Biochemist: A phenylalanine sits just past two prolines in the tail of our target, the molybdopterin synthase sulfur carrier subunit from Actinomycetaceae.

The target reads: MTRAHVTYFAGAAEAAGTRTETVDVPQSIDAAELRACLAVGKSVHFADLVGVCALIIDGQTISEAERCQLGDNVQIEVLPPFAGG

The starting 68-residue minibinder reads: SNENFRKYVRLLRMLFEQLLSEEERAQYKEEYAILKSLNADDKPTPSHEKILEIVFENFMDFLKEKNQ

Computed backbone of the complex, before any changes:
């Protein structure tokens, strides 16, 4: 497990109920597992929304099939879906 | 680079505020909220640069469709 520092933007923050939080996550993780970790203890609305949010890990978006190796105190950003897309 | 980050944040905020109608600003409120949180005067992180890139690409796609 590693400690992730998560920042939520715009509508993702509104749905999460916070702008920032710290979450313990597995060091080896894919996008689906990360979305599940973020959804623990949050609303049904957020759990649905996070499925379509963009996830940025240390400055890079992740693909849904990609497995990531996370460092200590990893920085994660969560962006809401955009209207145009 | 830091200089490009600041220029693009300022450019996108100006375009959002001066080019979009009130309805378009409401439609793209998520992008605007992100731009406001990226504060042009702060040192950008790699995450901030990636976020700006994503927002910029979305706005450019919108502008292309608006001109059609």
């Amino acid at each position: 497990m590693t400690r992730a520092h998560v920042t939520y933007f715009a509508g993702a923050a509104e749905a999460a109920g916070t702008r920032t939080e710290t979450v313990d996550v597995p060091q080896s993780i894919d996008a689906a597992e990360l979305r599940a970790c973020l959804a623990v203890g949050k609303s049904v609305h957020f759990a649905d929304l996070v499925g379509v949010c963009a996830l940025i890990i240390d400055g890079q978006t992740i693909s849904e099939a990609e497995r990531c190796q996370l460092g200590d105190n990893v920085q994660i950003e969560v962006l809401p879906p955009f209207a145009g897309g | 680079s830091n200089e490009n980050f600041r220029k693009y944040v300022r450019l996108l905020r100006m375009l959002f505020e001066q080019l979009l109608s009130e309805e378009e600003r409401a439609q793209y409120k998520e992008e605007y909220a992100i731009l406001k949180s990226l504060n042009a005067d702060d040192k950008p992180t790699p995450s901030h640069e990636k976020i700006l890139e994503i927002v910029f690409e979305n706005f450019m796609d919108f502008l292309k469709e608006k001109n059609q």

How do they meet?

Structural biologist: That ring is target Phe82, and the binder's second and third helices both touch it. Helix 2 also reaches target Phe9, Ala10 and Gly11, while helix 3 covers the target strands bearing Ile56, Glu77 and Leu79. All structures and binding effects here are computed rather than measured, so they may be mistaken.

Biochemist: With that as the parent sequence, what about Ser37Asp + Ile54Val + Asn58Arg? Binder Ser37 touches target Phe9, and the other two touch Phe82.

Structural biologist: By the model it is about as likely to bind, so the parent sequence stays. Those contacts persist, Asp37 and Arg58 hydrogen-bond to the target backbone at Ala10 and Ala83 respectively, and binder Asp41 pairs with target Arg19. The contacts don't explain why nothing is gained.

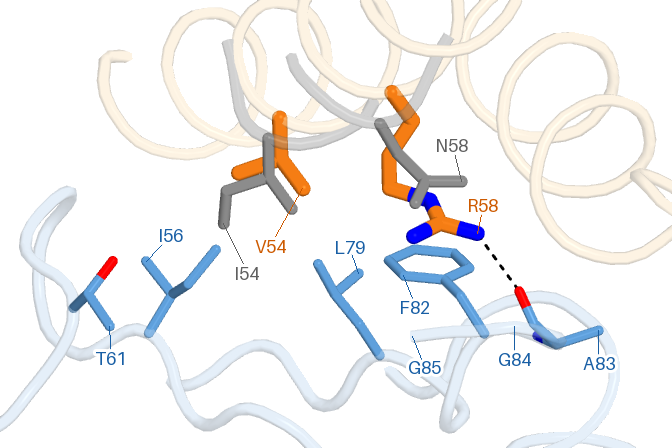
Ile54Val and Asn58Arg near target Leu79, Phe82 and Ala83, with old side chains gray, new ones orange and target residues blue. Each close-up shows one of several predicted models, with close polar atoms joined by dashes; a bond that most other predictions lack is treated as absent in the text.

Biochemist: And Glu30Gln + Lys50Pro + Ile54Arg? Glu30 hydrogen-bonds to target Gly11's backbone and touches Pro80 and Phe82. Lys50 meets target Gly59 and Thr61, and Ile54 meets Phe82.

Structural biologist: The model makes binding much less likely and finds no reliable placement. Proline may disrupt helix 3, and arginine may suit the aromatic surface poorly, but their effects can't be separated.

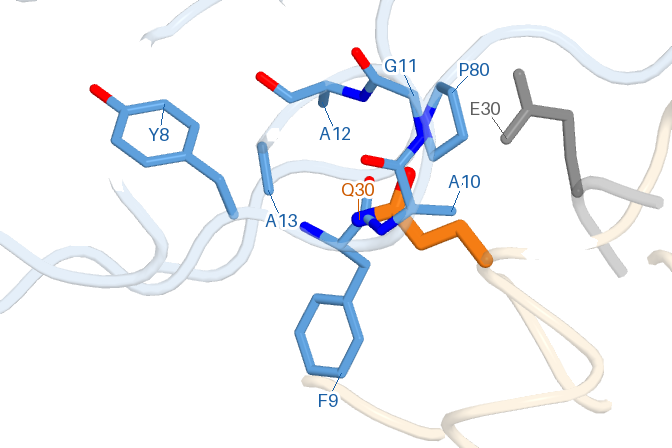
Glu30Gln, overlaid on the parent pose, near target Ala10, Gly11 and Pro80.

Biochemist: Glu31Leu + Ile34Lys alters helix 2, where both original residues touch target Phe82 and Ile34 also reaches Phe9 and Pro80. What happens?

Structural biologist: Predicted binding becomes far less likely, with no dependable pose. I suspect the cost of putting lysine's charge among nonpolar rings, though losing Glu31 could contribute.

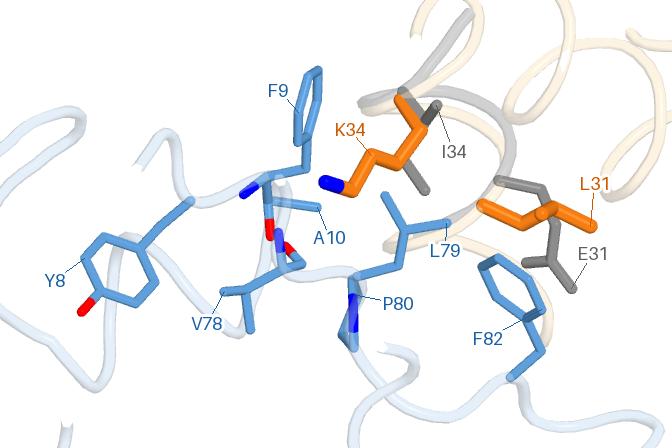
Ile34Lys and Glu31Leu, overlaid on the parent pose, near target Phe9, Pro80 and Phe82.

Biochemist: What of Ser37Glu + Ile54Met, replacing residues that rest on target Phe9 and Phe82 respectively?

Structural biologist: This variant is more likely to bind, by the model, and becomes the parent sequence. Glu37 keeps target Phe9, hydrogen-bonds to Ala10's backbone and forms a salt bridge with Arg19. Met54 lies against target Ile56, Thr61 and Leu79. Binder Val55 picks up target Phe82 as binder Glu30 leaves it, and binder Tyr28 and Glu31 engage target Ala83. The longer reach of either new side chain may help.

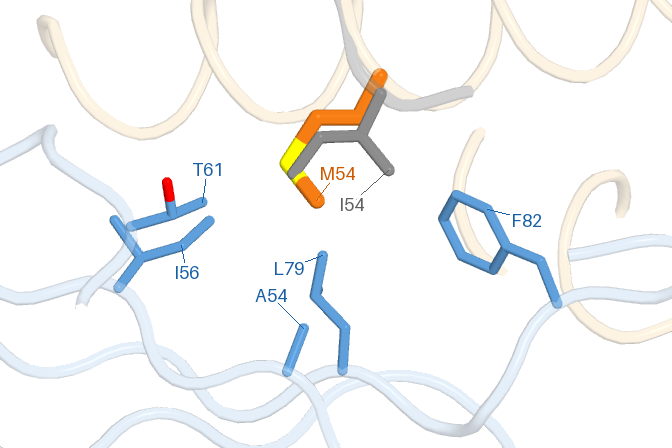
Ile54Met beside target Ile56, Thr61, Leu79 and Phe82.

Biochemist: How about Glu30Phe + Ile34Thr? Glu30 now contacts target Gly11 and Pro80, while Ile34 sits among Phe9, Pro80 and Phe82.

Structural biologist: It is much less likely to bind in the prediction. Phe30 spreads over target Ala10, Gly11 and Pro80 through Phe82 but loses the hydrogen bond, and Thr34 retains only Phe82. Binder Asn58 gains target Gly84. The added packing apparently can't offset the losses.

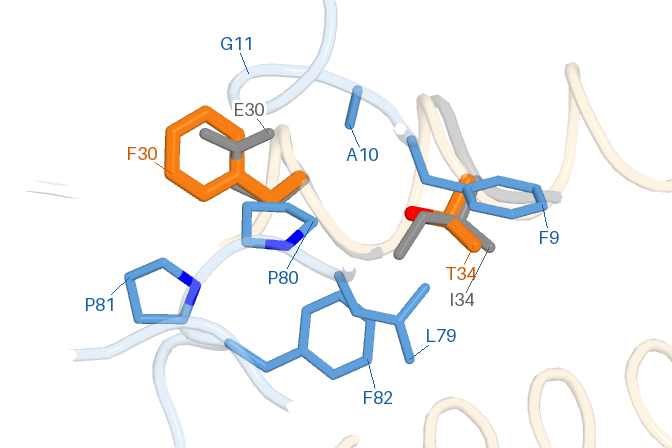
Glu30Phe and Ile34Thr beside target Phe9, Gly11, Pro80 and Phe82.

Biochemist: And Gln27Glu + Glu30Arg + Glu37Asn? Gln27 grazes target Ala83, Glu30 bonds to target Gly11, and Glu37 holds target Phe9, Ala10 and Arg19.

Structural biologist: Binding is far less likely, according to the model, and the placement is uncertain. Asparagine cannot keep the salt bridge, and arginine may fit poorly against the Gly11 backbone.

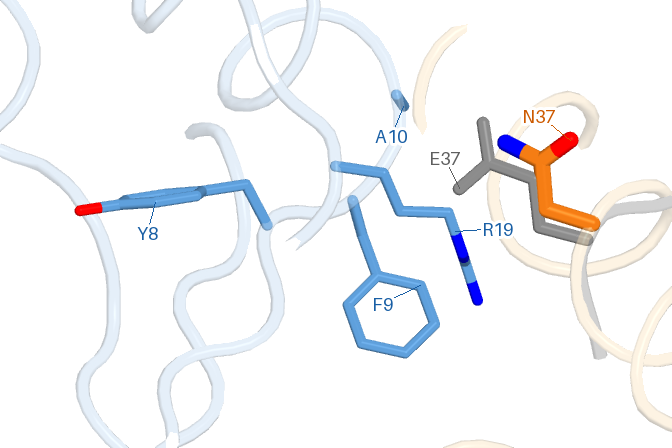
Glu37Asn, overlaid on the parent pose, near target Phe9, Ala10 and Arg19.

Biochemist: Take Asp41Glu + Ser47Ala + Lys50Leu. Asp41, in a loop, has no stable partner. Ser47 hydrogen-bonds to target Glu77 and Gly59's backbone, and Lys50 touches Gly59. How does it fare?

Structural biologist: The model rates it more likely to bind, and all three mutations carry forward. Glu41 stays free, Ala47 rests against target Glu77, and Leu50 meets target Ile56 and Gln60. Covering nonpolar Ile56 with leucine plausibly outweighs the lost hydrogen bonds, though no mutation is isolated.

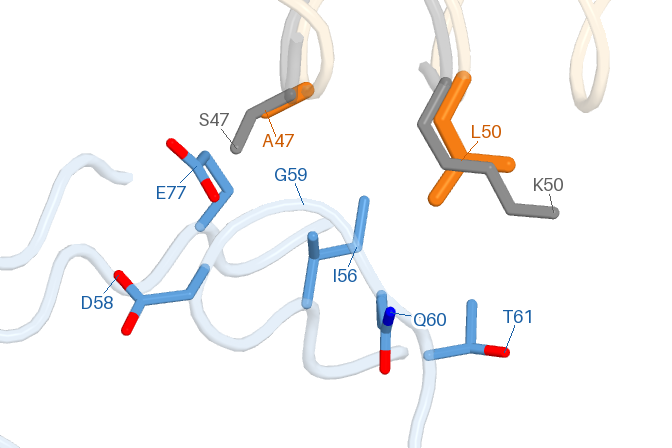
Ser47Ala and Lys50Leu beside target Ile56, Gly59, Gln60 and Glu77.

Biochemist: What about Glu37Gln + Ala47Ser + Met54Ile? Glu37 pairs with target Arg19, Ala47 touches target Glu77, and Met54 now touches target Leu79.

Structural biologist: That comes out much less likely to bind in the model. Gln37 bonds to the target backbone at Tyr8 and Ala10 but lacks the salt bridge. Ser47 regains its hydrogen bonds, and Ile54 returns to target Phe82. The lost charge pair, the lost strand packing or both may be responsible.

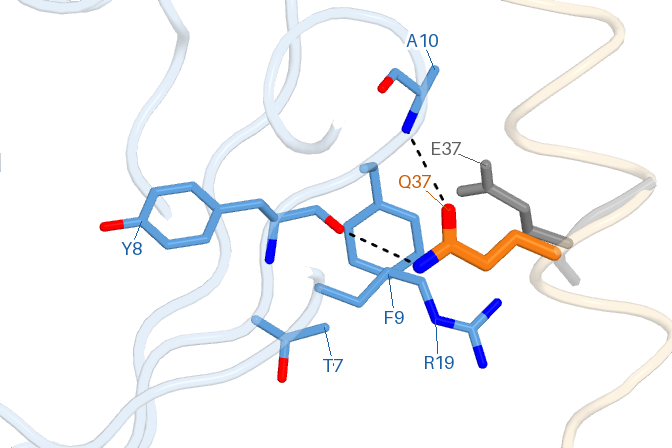
Glu37Gln beside target Tyr8, Phe9, Ala10 and Arg19.

Biochemist: And Gln27Ile + Ile51Val? Gln27 skims target Ala83, whereas Ile51 nestles among target Phe9, Ile56, Glu77 and Leu79.

Structural biologist: By the model it is less likely to bind. Ile27 remains peripheral, and Val51 keeps only Leu79. Being one carbon smaller, valine probably underfills that space.

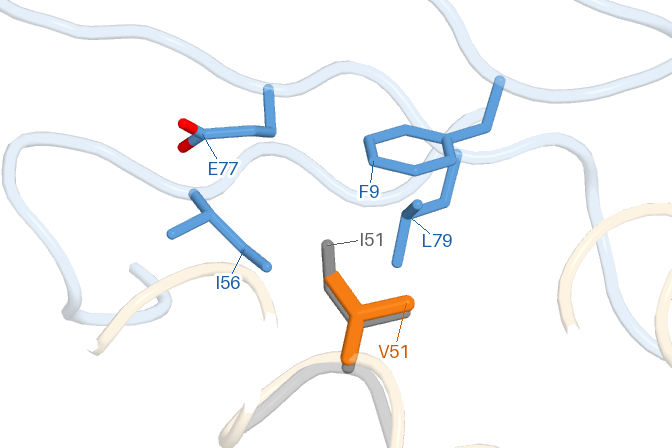
Ile51Val among target Phe9, Ile56, Glu77 and Leu79.

Biochemist: Glu37Gln + Ala47Arg + Ile51Tyr changes the partners of target Arg19 and Glu77, plus that same isoleucine. What follows?

Structural biologist: A variant predicted to be far less likely to bind, with no trustworthy pose. The Arg19 salt bridge is no longer possible, and the two bulkier residues may crowd the target strands.

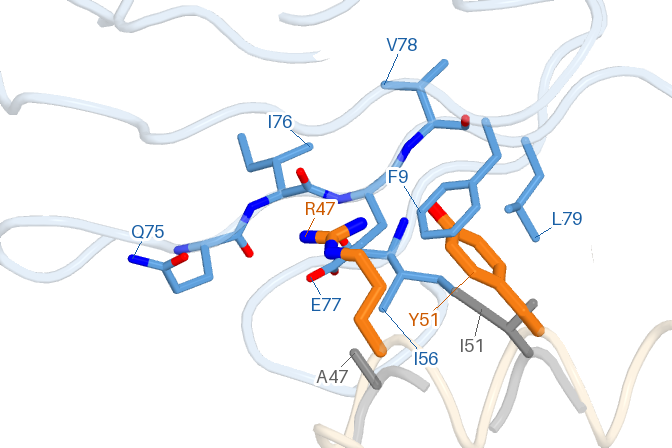
Ile51Tyr and Ala47Arg, overlaid on the parent pose, near target Phe9, Ile56, Glu77 and Leu79.

Biochemist: What about Ile34Glu + Ile51Val? Ile34 currently lies against target Pro80 and Phe82, and Ile51 against the strands.

Structural biologist: Modelled binding is much less likely, and no clear arrangement emerges. Valine also appeared in the milder setback, so burying a charge at 34 may add to the damage.

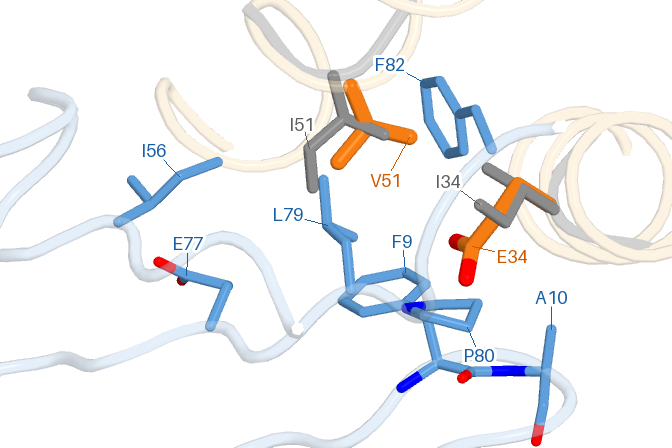
Ile34Glu and Ile51Val, overlaid on the parent pose, near target Phe9, Leu79, Pro80 and Phe82.

Biochemist: And Glu30Ile + Ala47Arg, where Glu30 contacts target Gly11 and Pro80, and Ala47 contacts target Glu77?

Structural biologist: The model finds it far less likely to bind and can't place it securely. Isoleucine's side chain offers no hydrogen bond, and arginine may be too large despite the nearby opposite charge.

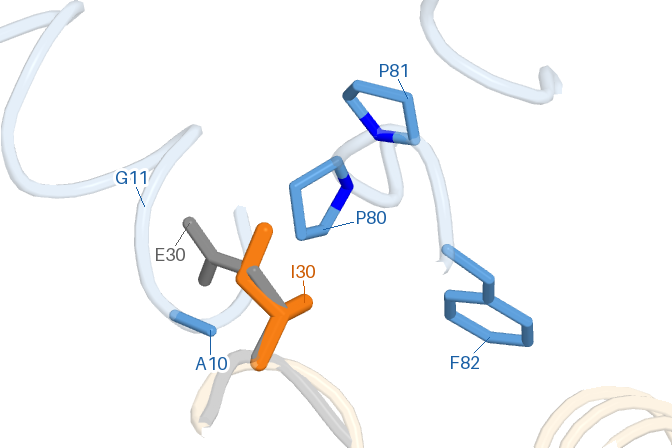
Glu30Ile, overlaid on the parent pose, near target Gly11, Pro80 and Pro81.

Biochemist: How does Gln27Leu + Glu30Tyr + Met54Phe do? The outgoing residues respectively brush target Ala83, bond to Gly11 and touch Leu79.

Structural biologist: It is much less likely to bind, by the model, and its pose is unresolved. Rigid rings may fit badly where flexible glutamate and methionine sit.

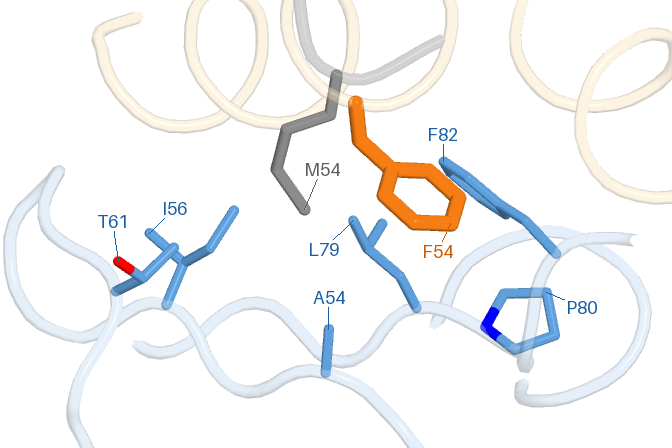
Met54Phe, overlaid on the parent pose, near target Ile56, Thr61, Leu79 and Phe82.

Biochemist: And Leu50Val + Ile51Arg? Leu50 covers target Ile56 and Gln60, next to Ile51 on the strands.

Structural biologist: Binding is far less likely in the prediction, with no convincing placement. Arginine would bring bulk and charge into a mostly nonpolar patch, while valine may shorten the reach at 50.

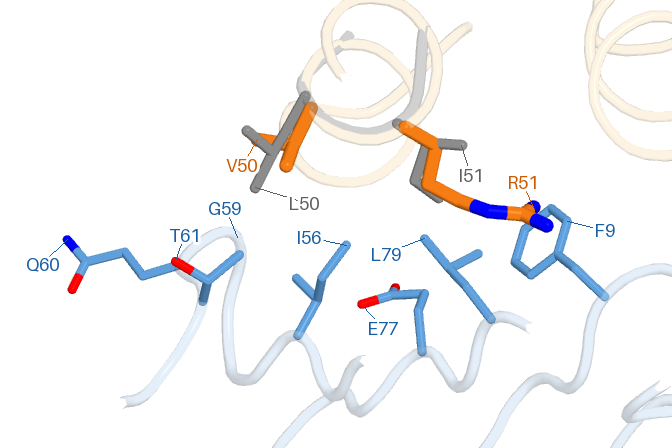
Ile51Arg and Leu50Val, overlaid on the parent pose, near target Phe9, Ile56, Gln60 and Leu79.

Biochemist: What about Glu3Arg + Glu30Asn + Ala33Asp? Glu3, in helix 1, has no lasting contact. Glu30 meets target Gly11 and Pro80, and Ala33 meets target Ala10.

Structural biologist: The model judges it more likely to bind, making it the parent sequence. Arg3 stays unengaged. Asn30 touches target Ala10 and Pro80 and hydrogen-bonds to the backbone of both Gly11 and Pro81. Asp33 keeps Ala10 but approaches the like charge of target Glu14, which gains a salt bridge with binder Lys29. An amide can both donate and accept hydrogen bonds, which may suit position 30, though the credit can't be apportioned.

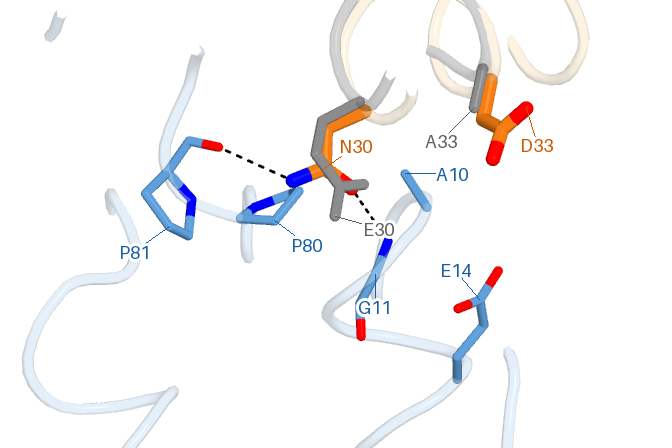
Glu30Asn and Ala33Asp beside target Ala10, Gly11, Glu14 and Pro81.

Biochemist: And Tyr28Leu + Glu53Lys? Tyr28 leans on target Ala83, and Glu53 has no regular target partner.

Structural biologist: This is more likely to bind, by the model, and both mutations are kept. Leu28 still touches Ala83 and Lys53 remains free, so the contacts don't explain the gain.

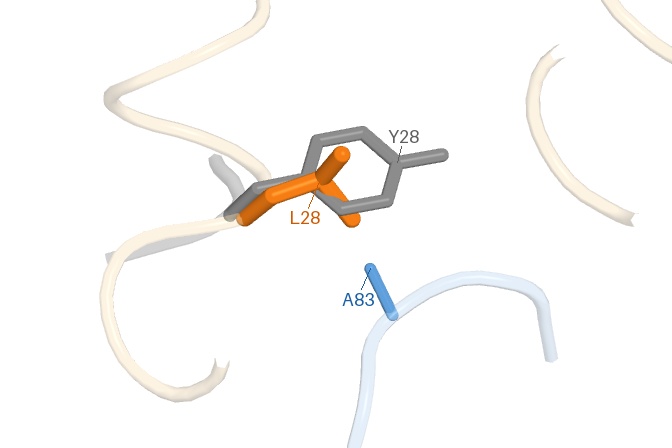
Tyr28Leu beside target Ala83.

Biochemist: What of Tyr8Arg + Gln27Met? Binder Tyr8, in helix 1, makes no consistent contact, and Gln27 just grazes target Ala83.

Structural biologist: Predicted binding is about equally likely, so the parent sequence stands. Arg8 finds no partner and Met27 only skims Ala83, consistent with peripheral positions.

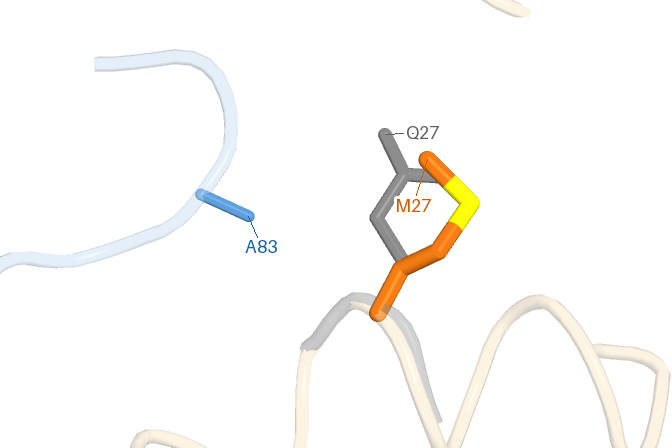
Gln27Met beside target Ala83.

Biochemist: Which design is best overall?

Structural biologist: The one carrying Glu3Arg + Tyr28Leu + Glu30Asn + Ala33Asp + Ser37Glu + Asp41Glu + Ser47Ala + Lys50Leu + Glu53Lys + Ile54Met. By the model it is far more likely to bind than the starting design, and its interface is confidently predicted.

Its sequence is: SNRNFRKYVRLLRMLFEQLLSEEERAQLKNEYDILKELNAEDKPTPAHELILKMVFENFMDFLKEKNQ

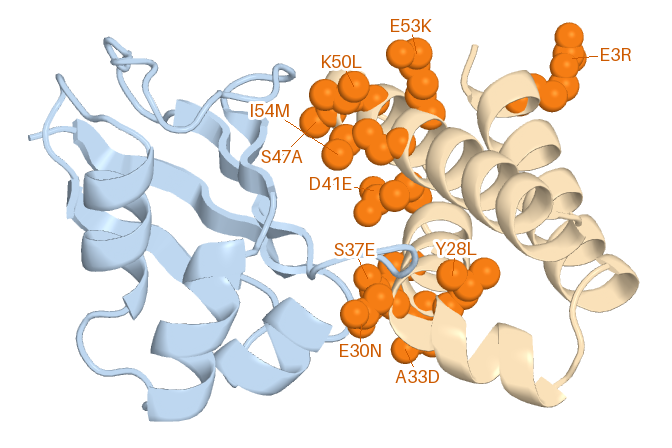
The final complex, with the target pale blue, the binder pale orange and side chains differing from the start as orange spheres.

Biochemist: So what does this target want from a binder?

Structural biologist: The predictions favor a nonpolar core of well-sized side chains. Binder Ile34 lies against target Phe9, Pro80 and Phe82, and binder Ile51 against target Phe9, Ile56, Glu77 and Leu79. Leucine at 50 and methionine at 54 extend that cover, with a small alanine at 47.

Around the core, they favor glutamate at 37 to reach target Arg19 and the Ala10 backbone, and a compact hydrogen-bonding residue such as asparagine at 30 to link target Gly11 and Pro81. They disfavor charged or smaller residues at 34 and 51, bulk at 47 and 51, large or nonpolar replacements at 30, neutral amides at 37 and proline in helix 3. Because the mutations come in groups, each preference remains an inference.